Biochemist: The target is a peptidoglycan binding-like domain-containing protein from a Gammaproteobacteria bacterium: MLNGLLVSLMPDRLRAESPRVQITDGERQTALRRETIRRVQSRLQQRGLYGGAIDGRYTEATRSALIAFQSDLDFETTGFPDQTTLWRLLRN

The starting nanobody, numbered sequentially, is: EVQLVESGGGLVQAGGSLRLSCVASGIIISDDVMAWYRQPPGNERDWVATIYKGNTYYADSVKGRFTVSRDNAKNTLYLQMNSLEPEDTATYYCWDGEYNIWGQGTLVTVSS

Structure prediction before any mutation:
Amino acid sequence: MLNGLLVSLMPDRLRAESPRVQITDGERQTALRRETIRRVQSRLQQRGLYGGAIDGRYTEATRSALIAFQSDLDFETTGFPDQTTLWRLLRN
Amino acid sequence: EVQLVESGGGLVQAGGSLRLSCVASGIIISDDVMAWYRQPPGNERDWVATIYKGNTYYADSVKGRFTVSRDNAKNTLYLQMNSLEPEDTATYYCWDGEYNIWGQGTLVTVSS
């Protein structure tokens, strides 16, 4: 009961599902929620790699910042948000 | 005080060239992610180019025409702009990612 009451007090934006964004790298594609892309952008900014808006748009700026992050990890610098890259960026 | 100061903007005819400078004071920029952004009149700020370590990255609209570089001895970031087009008209901003600071901008106007 208390957990249900606490959930009902949350702002609508926390309860609403963010739209998915299609991201392509040649033959690869994935769909991420806009909220997930905002987390990616925020984490890239915290690392000093991204100066653009935290808006959930997977732009050239966001892709370039992800390339720089992948380069720091000696990953293939694709700028594609693969599962390994996301796990390394979004973990605590 | 930590500060980025852009210079080198001005009026240029289409097809011309300009070199923008961004001088940093109060910080050392040599290892920082540094970038150029631009804001066309009445539009949002767009990413132009980034330099980080030994790598440079460019927006598709400027590839082959613009070159970002850094002179660590002068603590200065550069943007060499060649083959300028009217679409390149904007205020150009320097950004340091380590400190998340911006310069005040320098206006580039490209006339046809």

Structural biologist: All structures and binding effects here are computed, not measured.

Biochemist: Could mutating the nanobody's Asn55 to Gln and Tyr57 to Val weaken the interaction?

Structural biologist: Yes, it likely weakens it. In CDR2, either amide at 55 only grazes target Ser71. Tyr57 rests against target Ile67, whereas the shorter valine just brushes target Ser64. Nanobody Val33 and Tyr52 also lose contact with target Gly48 and Leu49, respectively. Neither mutation can be blamed alone.

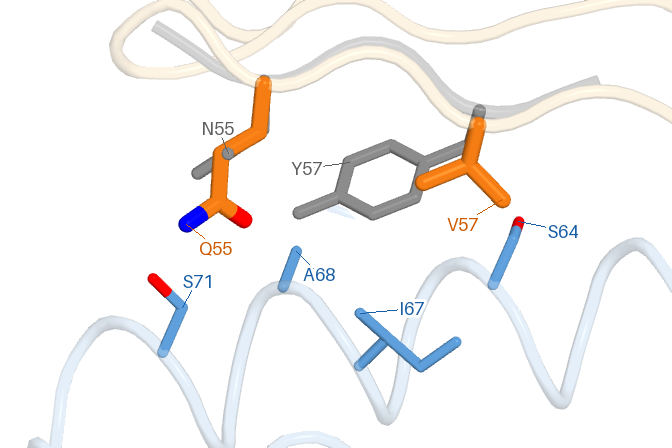
Asn55 to Gln and Tyr57 to Val near target Ser64, Ile67 and Ser71, with old side chains gray, new ones orange and target residues blue. The close-ups each come from a single predicted structure, whose polar contacts are dashed; the text follows the consensus of the predictions, so the two can differ.

Biochemist: Does Tyr99 to Gly gain or lose affinity against the baseline?

Structural biologist: It loses predicted affinity. Neither residue at this CDR3 position keeps steady contact with the target, so the cause is unclear; glycine may loosen the loop.

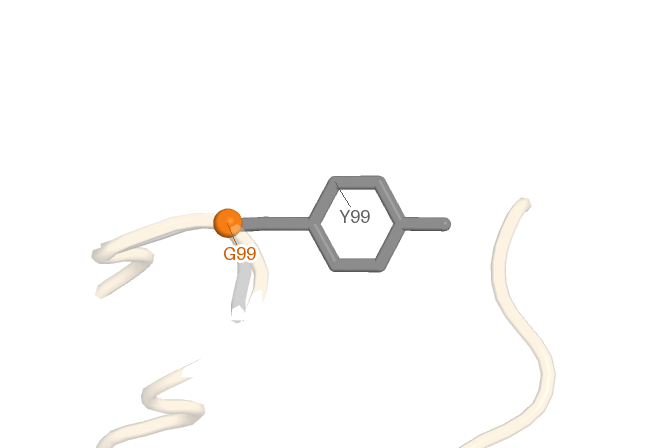
Tyr99 to Gly, with no target residue close enough to draw.

Biochemist: True or false: Trp95 to Leu changes binding very little.

Structural biologist: False; predicted binding deteriorates sharply. This CDR3 tryptophan lies against the target's Leu49, Tyr50 and Gly51 loop, and with leucine no reliable complex emerges. Leucine is hydrophobic too, but probably cannot replace the broad, flat indole.

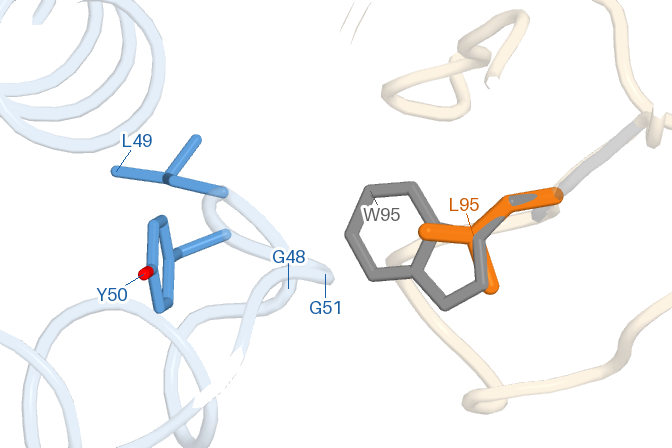
Trp95 to Leu, laid onto the earlier pose, beside target Gly48 through Gly51.

Biochemist: Is binding enhanced by Trp95 to Tyr?

Structural biologist: No, it is predicted to be greatly diminished, with no dependable placement on the target. A single aromatic ring apparently cannot cover that loop as tryptophan's fused rings do.

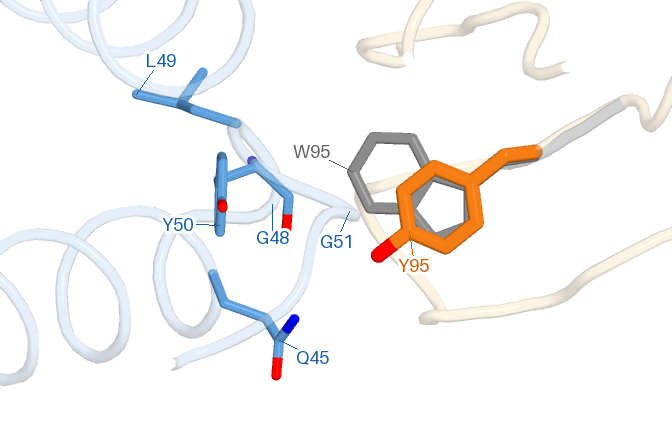
Trp95 to Tyr, laid onto the earlier pose, near target Gln45 and Gly48 through Gly51.

Biochemist: What is the expected affinity change for Tyr52 to Asp?

Structural biologist: A large predicted decrease. In CDR2, Tyr52 nestles against target Leu49, Ala68 and Asp72, hydrogen bonding to the last. The aspartate candidate has no trustworthy pose, plausibly because it removes the ring and brings negative charge toward target Asp72.

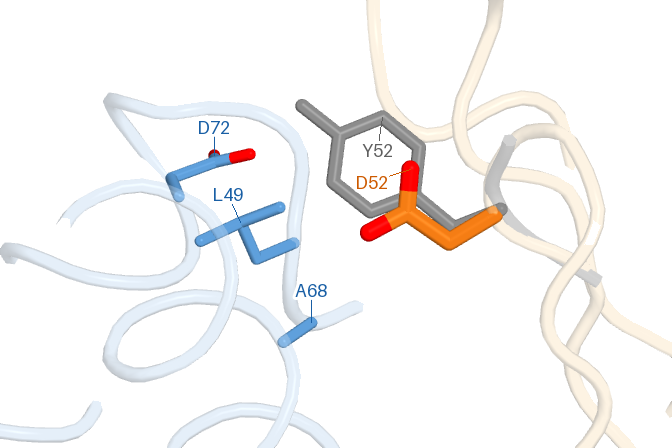
Tyr52 to Asp, laid onto the earlier pose, near target Leu49, Ala68 and Asp72.

Biochemist: Could Asp31 to Ser with Glu98 to Ser weaken the interaction?

Structural biologist: Unlikely; it should strengthen it, and this candidate becomes the baseline. Position 31, in CDR1, has no lasting target contact either way, and 98, in CDR3, skims target Gly48 before and after. Shedding negative charge may help, but the contacts show no cause, and neither mutation is isolated.

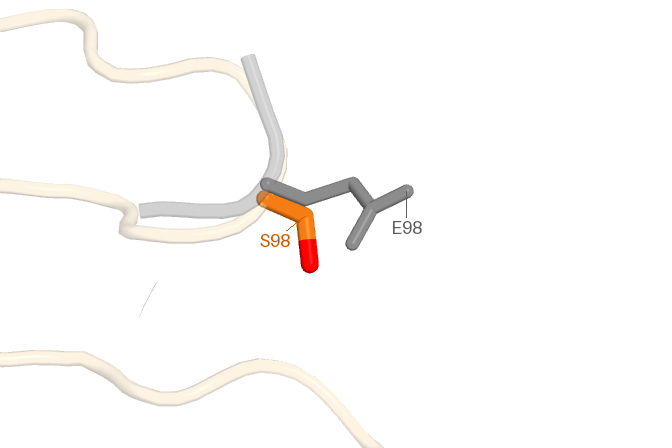
Glu98 to Ser, with no target residue close enough to draw.

Biochemist: Does Val33 to Ala with Gly97 to Tyr gain or lose affinity?

Structural biologist: It loses a great deal, by prediction. In the baseline, CDR1's Val33 leans on target Leu49 and CDR3's Gly97 grazes target Gly48. Shrinking one and enlarging the other leaves no credible complex, and either could be responsible.

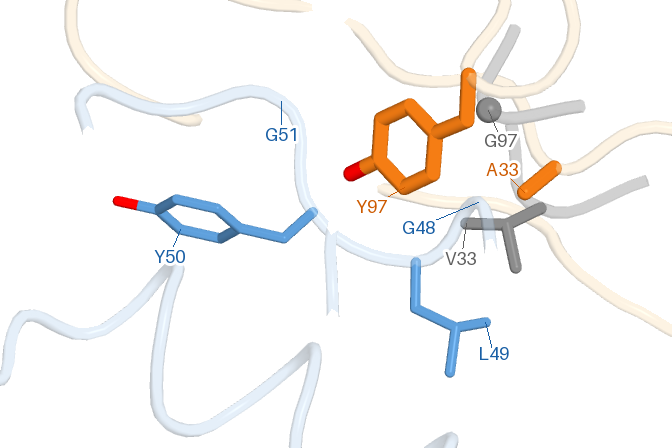
Val33 to Ala and Gly97 to Tyr beside target Gly48 through Gly51.

Biochemist: True or false: Gly97 to Asp changes binding very little.

Structural biologist: False; modelled binding deteriorates badly. The nanobody adopts a different pose, where Asp97 forms salt bridges with target Arg20 and Arg33 and a backbone hydrogen bond to that Arg20. Attractive new contacts need not make up for abandoning the original fit.

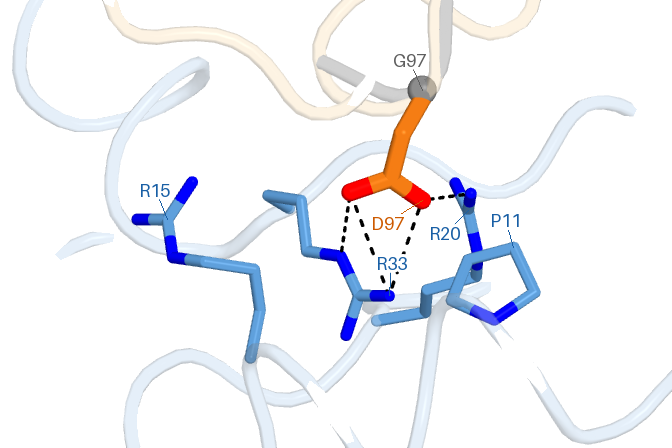
Gly97 to Asp, with the old binder laid onto the new pose, near target Arg15, Arg20 and Arg33.

Biochemist: Is binding enhanced by Trp95 to Tyr on the serine-bearing baseline?

Structural biologist: No, predicted binding again falls steeply, and the placement is uncertain. The serines evidently cannot compensate for losing the indole against target Leu49, Tyr50 and Gly51.

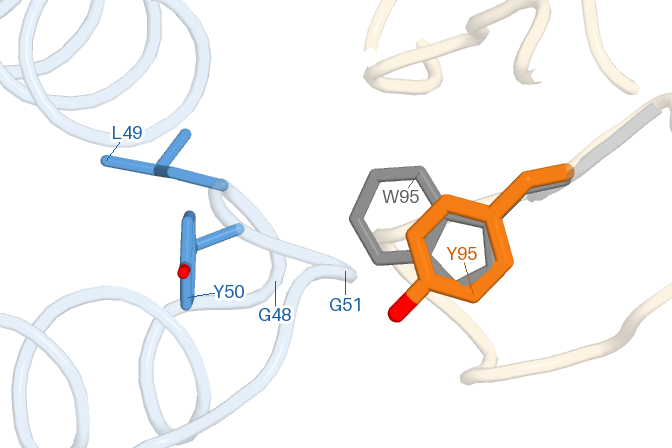
Trp95 to Tyr, laid onto the earlier pose, beside target Gly48 through Gly51.

Biochemist: What affinity change is expected for Tyr58 to Asn with Gly97 to Asn?

Structural biologist: A large computed decrease, without a reliable pose. CDR2's Tyr58 only brushes target Glu60, as Gly97 does target Gly48. Light contact does not guarantee that a residue is replaceable, though this pair cannot show which one matters.

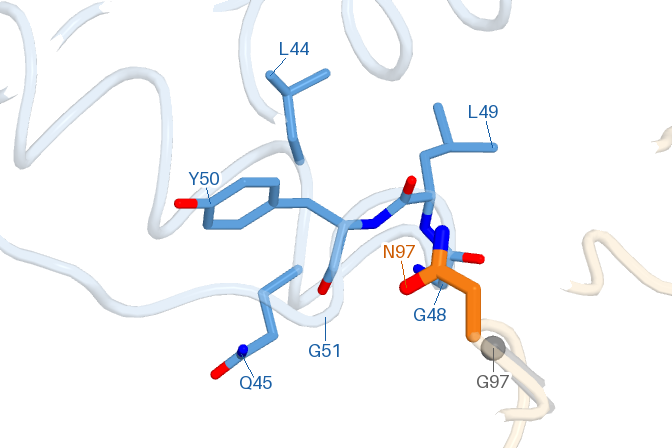
Gly97 to Asn, laid onto the earlier pose, near target Gln45, Gly48 and Leu49.

Biochemist: Could Gly97 to Trp weaken the interaction?

Structural biologist: Yes, it likely weakens it severely, and no convincing complex forms. Glycine's close approach to target Gly48 may leave no room for an indole.

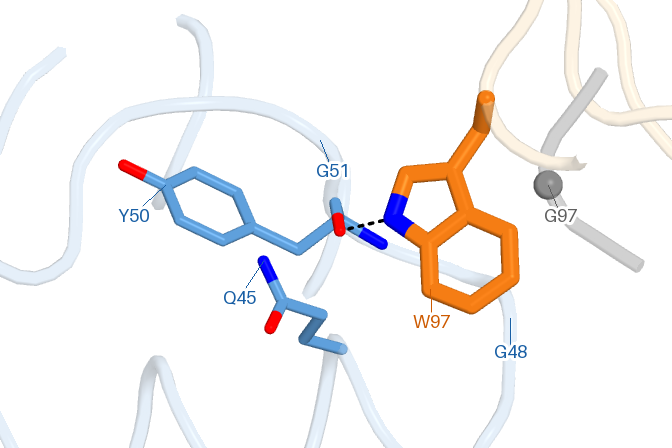
Gly97 to Trp near target Gln45, Gly48, Tyr50 and Gly51.

Biochemist: Does Trp95 to Val gain or lose affinity?

Structural biologist: It loses heavily in the prediction, with no settled pose. Like leucine and tyrosine, valine offers less surface to the target's Leu49 to Gly51 stretch, suggesting that tryptophan's size and shape both count.

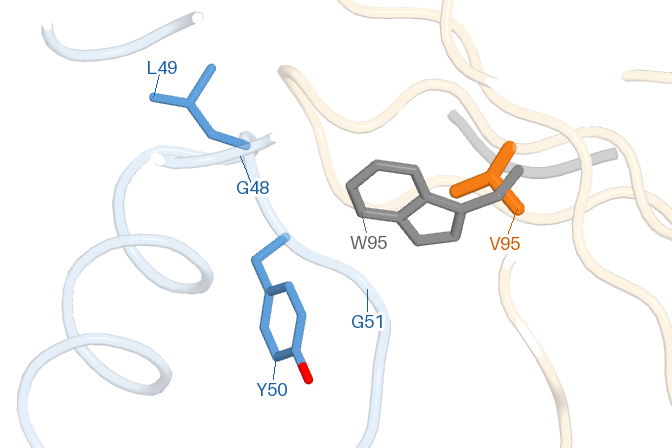
Trp95 to Val beside target Gly48 through Gly51.

Biochemist: True or false: Gly97 to Tyr alone changes binding very little.

Structural biologist: False; predicted binding deteriorates drastically, again without a dependable placement. A ring introduced near target Gly48 is therefore enough to account for the earlier loss alongside Val33 to Ala.

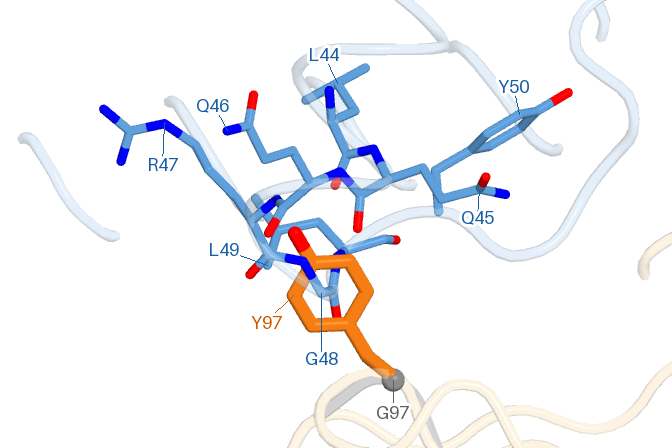
Gly97 to Tyr, laid onto the earlier pose, near target Leu44 through Tyr50.

Biochemist: Is binding enhanced by Met34 to Asn?

Structural biologist: Yes, enhanced in the model, so Asn34 joins the baseline. Neither residue at this CDR1 position makes steady target contact. Its side chain usually points into a nanobody's core, so an indirect effect on loop shape is possible, but unproven.

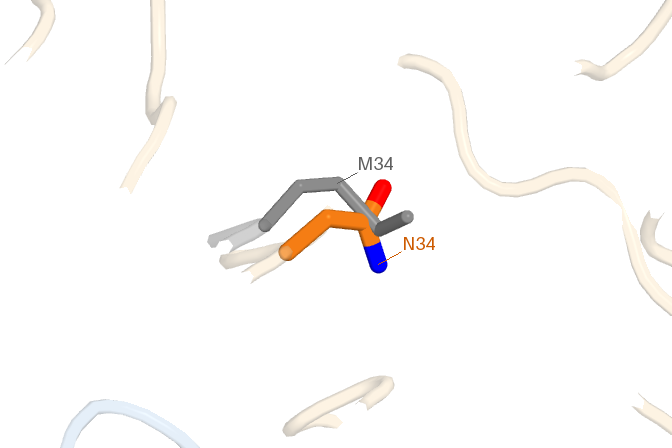
Met34 to Asn, with no target residue close enough to draw.

Biochemist: What is the expected affinity change for Gly97 to Asn alone?

Structural biologist: A large predicted decrease, with the pose unresolved. Even a modest polar side chain seems unwelcome beside target Gly48, and the loss occurs with nanobody Tyr58 intact.

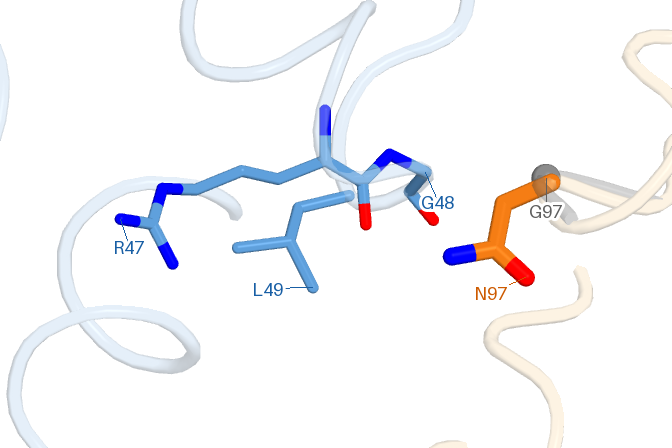
Gly97 to Asn, laid onto the earlier pose, beside target Arg47, Gly48 and Leu49.

Biochemist: Could Gly97 to Met weaken the interaction?

Structural biologist: Yes, it likely weakens it greatly. Flexible, nonpolar methionine gives no credible complex either, which suggests a problem of space near target Gly48, or of backbone shape, more than polarity.

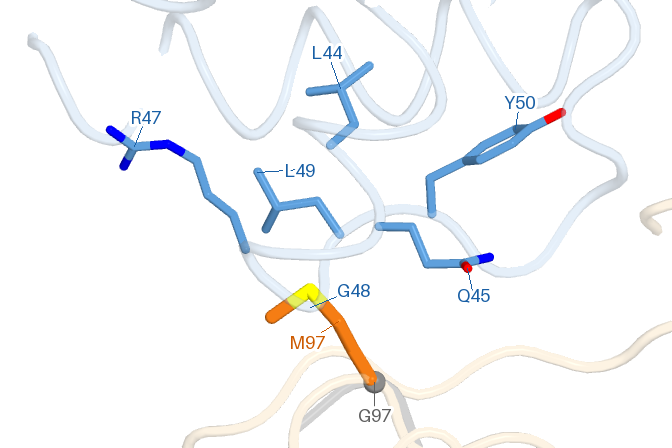
Gly97 to Met, laid onto the earlier pose, near target Gln45, Gly48 and Leu49.

Biochemist: Does Val33 to Ala alone gain or lose affinity?

Structural biologist: It gains predicted affinity and is carried forward. Valine here contacts target Gly48 and Leu49; alanine keeps only the leucine, while Asn100 in CDR3 now meets target Gln45. The smaller side chain may let the nanobody settle differently against the loop.

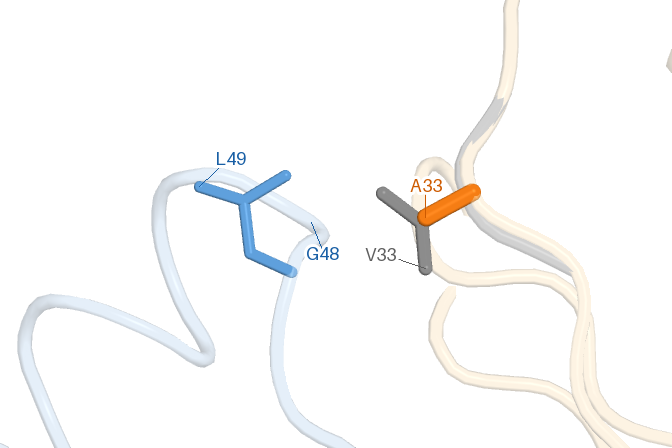
Val33 to Ala, with the old binder laid onto the new pose, beside target Gly48 and Leu49.

Biochemist: True or false: Tyr57 to Val alone changes binding very little.

Structural biologist: True, as predicted here, so the baseline keeps tyrosine. Valine preserves the contact with target Ile67 and adds target Ser64, so a ring seems optional. That casts suspicion on Asn55 to Gln in the first candidate, although the background differs.

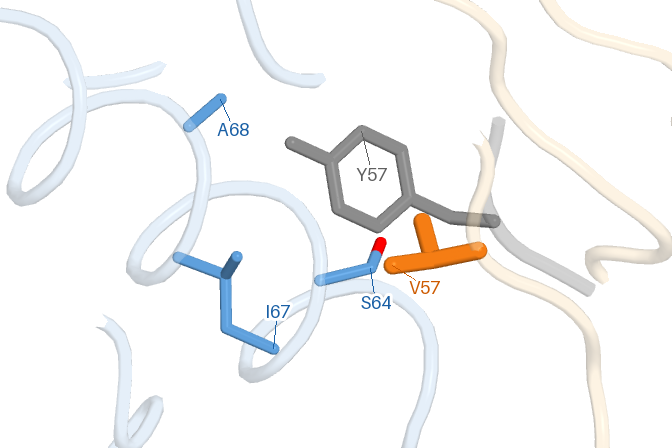
Tyr57 to Val near target Ser64, Ile67 and Ala68.

Biochemist: Is binding enhanced by Gly97 to Ala?

Structural biologist: No, it is predicted to be much diminished. Glycine skims target Gln45 and Gly48, whereas alanine presses against that Gly48. Nanobody Ala33 loses target Leu49, and nanobody Asn100 loses target Gln45. Even a methyl group may wedge the surfaces apart or distort CDR3.

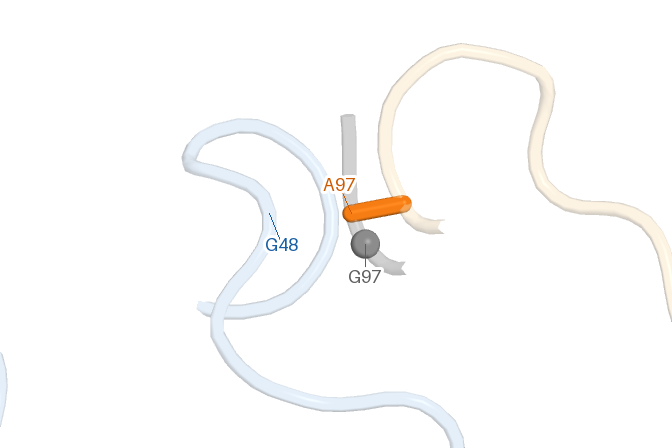
Gly97 to Ala beside target Gly48.

Biochemist: Which design comes out best overall?

Structural biologist: The one combining Asp31 to Ser, Val33 to Ala, Met34 to Asn and Glu98 to Ser. Its predicted binding is far better than the start's, with a confidently modelled interface: EVQLVESGGGLVQAGGSLRLSCVASGIIISSDANAWYRQPPGNERDWVATIYKGNTYYADSVKGRFTVSRDNAKNTLYLQMNSLEPEDTATYYCWDGSYNIWGQGTLVTVSS

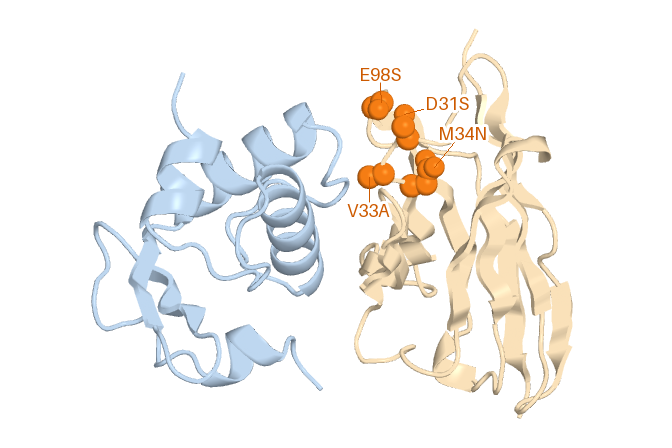
The final complex, with the target pale blue, the binder pale orange and side chains that differ from the start as orange spheres.

Biochemist: What does this target want from a binder?

Structural biologist: The predictions favor a close fit around the target's Gly48 to Gly52 loop: tryptophan at nanobody position 95, glycine at 97 and a small alanine at 33. Framework Tyr37 hydrogen bonds to the backbone of target Gly51 and Gly52, framework Trp102 touches that Gly51, and nanobody Asn100 meets target Gln45.

Along the target's helix, they favor nanobody Tyr52 against Ala68 and Asp72, and either tyrosine or valine at 57 against Ile67. Nanobody Trp47 covers target Glu60, Ala61 and Ser64, and nanobody Asp60 makes a backbone hydrogen bond with that Glu60 despite their like charges. Salt bridges join nanobody Lys53 to target Asp72 and nanobody Glu44 to target Arg57. Among these, only positions 52 and 57 are tested by mutation.

The predictions also favor the nanobody's paired serines at 31 and 98 and asparagine at 34, for reasons the contacts leave open. They argue against a smaller residue at 95, aspartate at 52, glycine at 99 and every side chain tried at 97.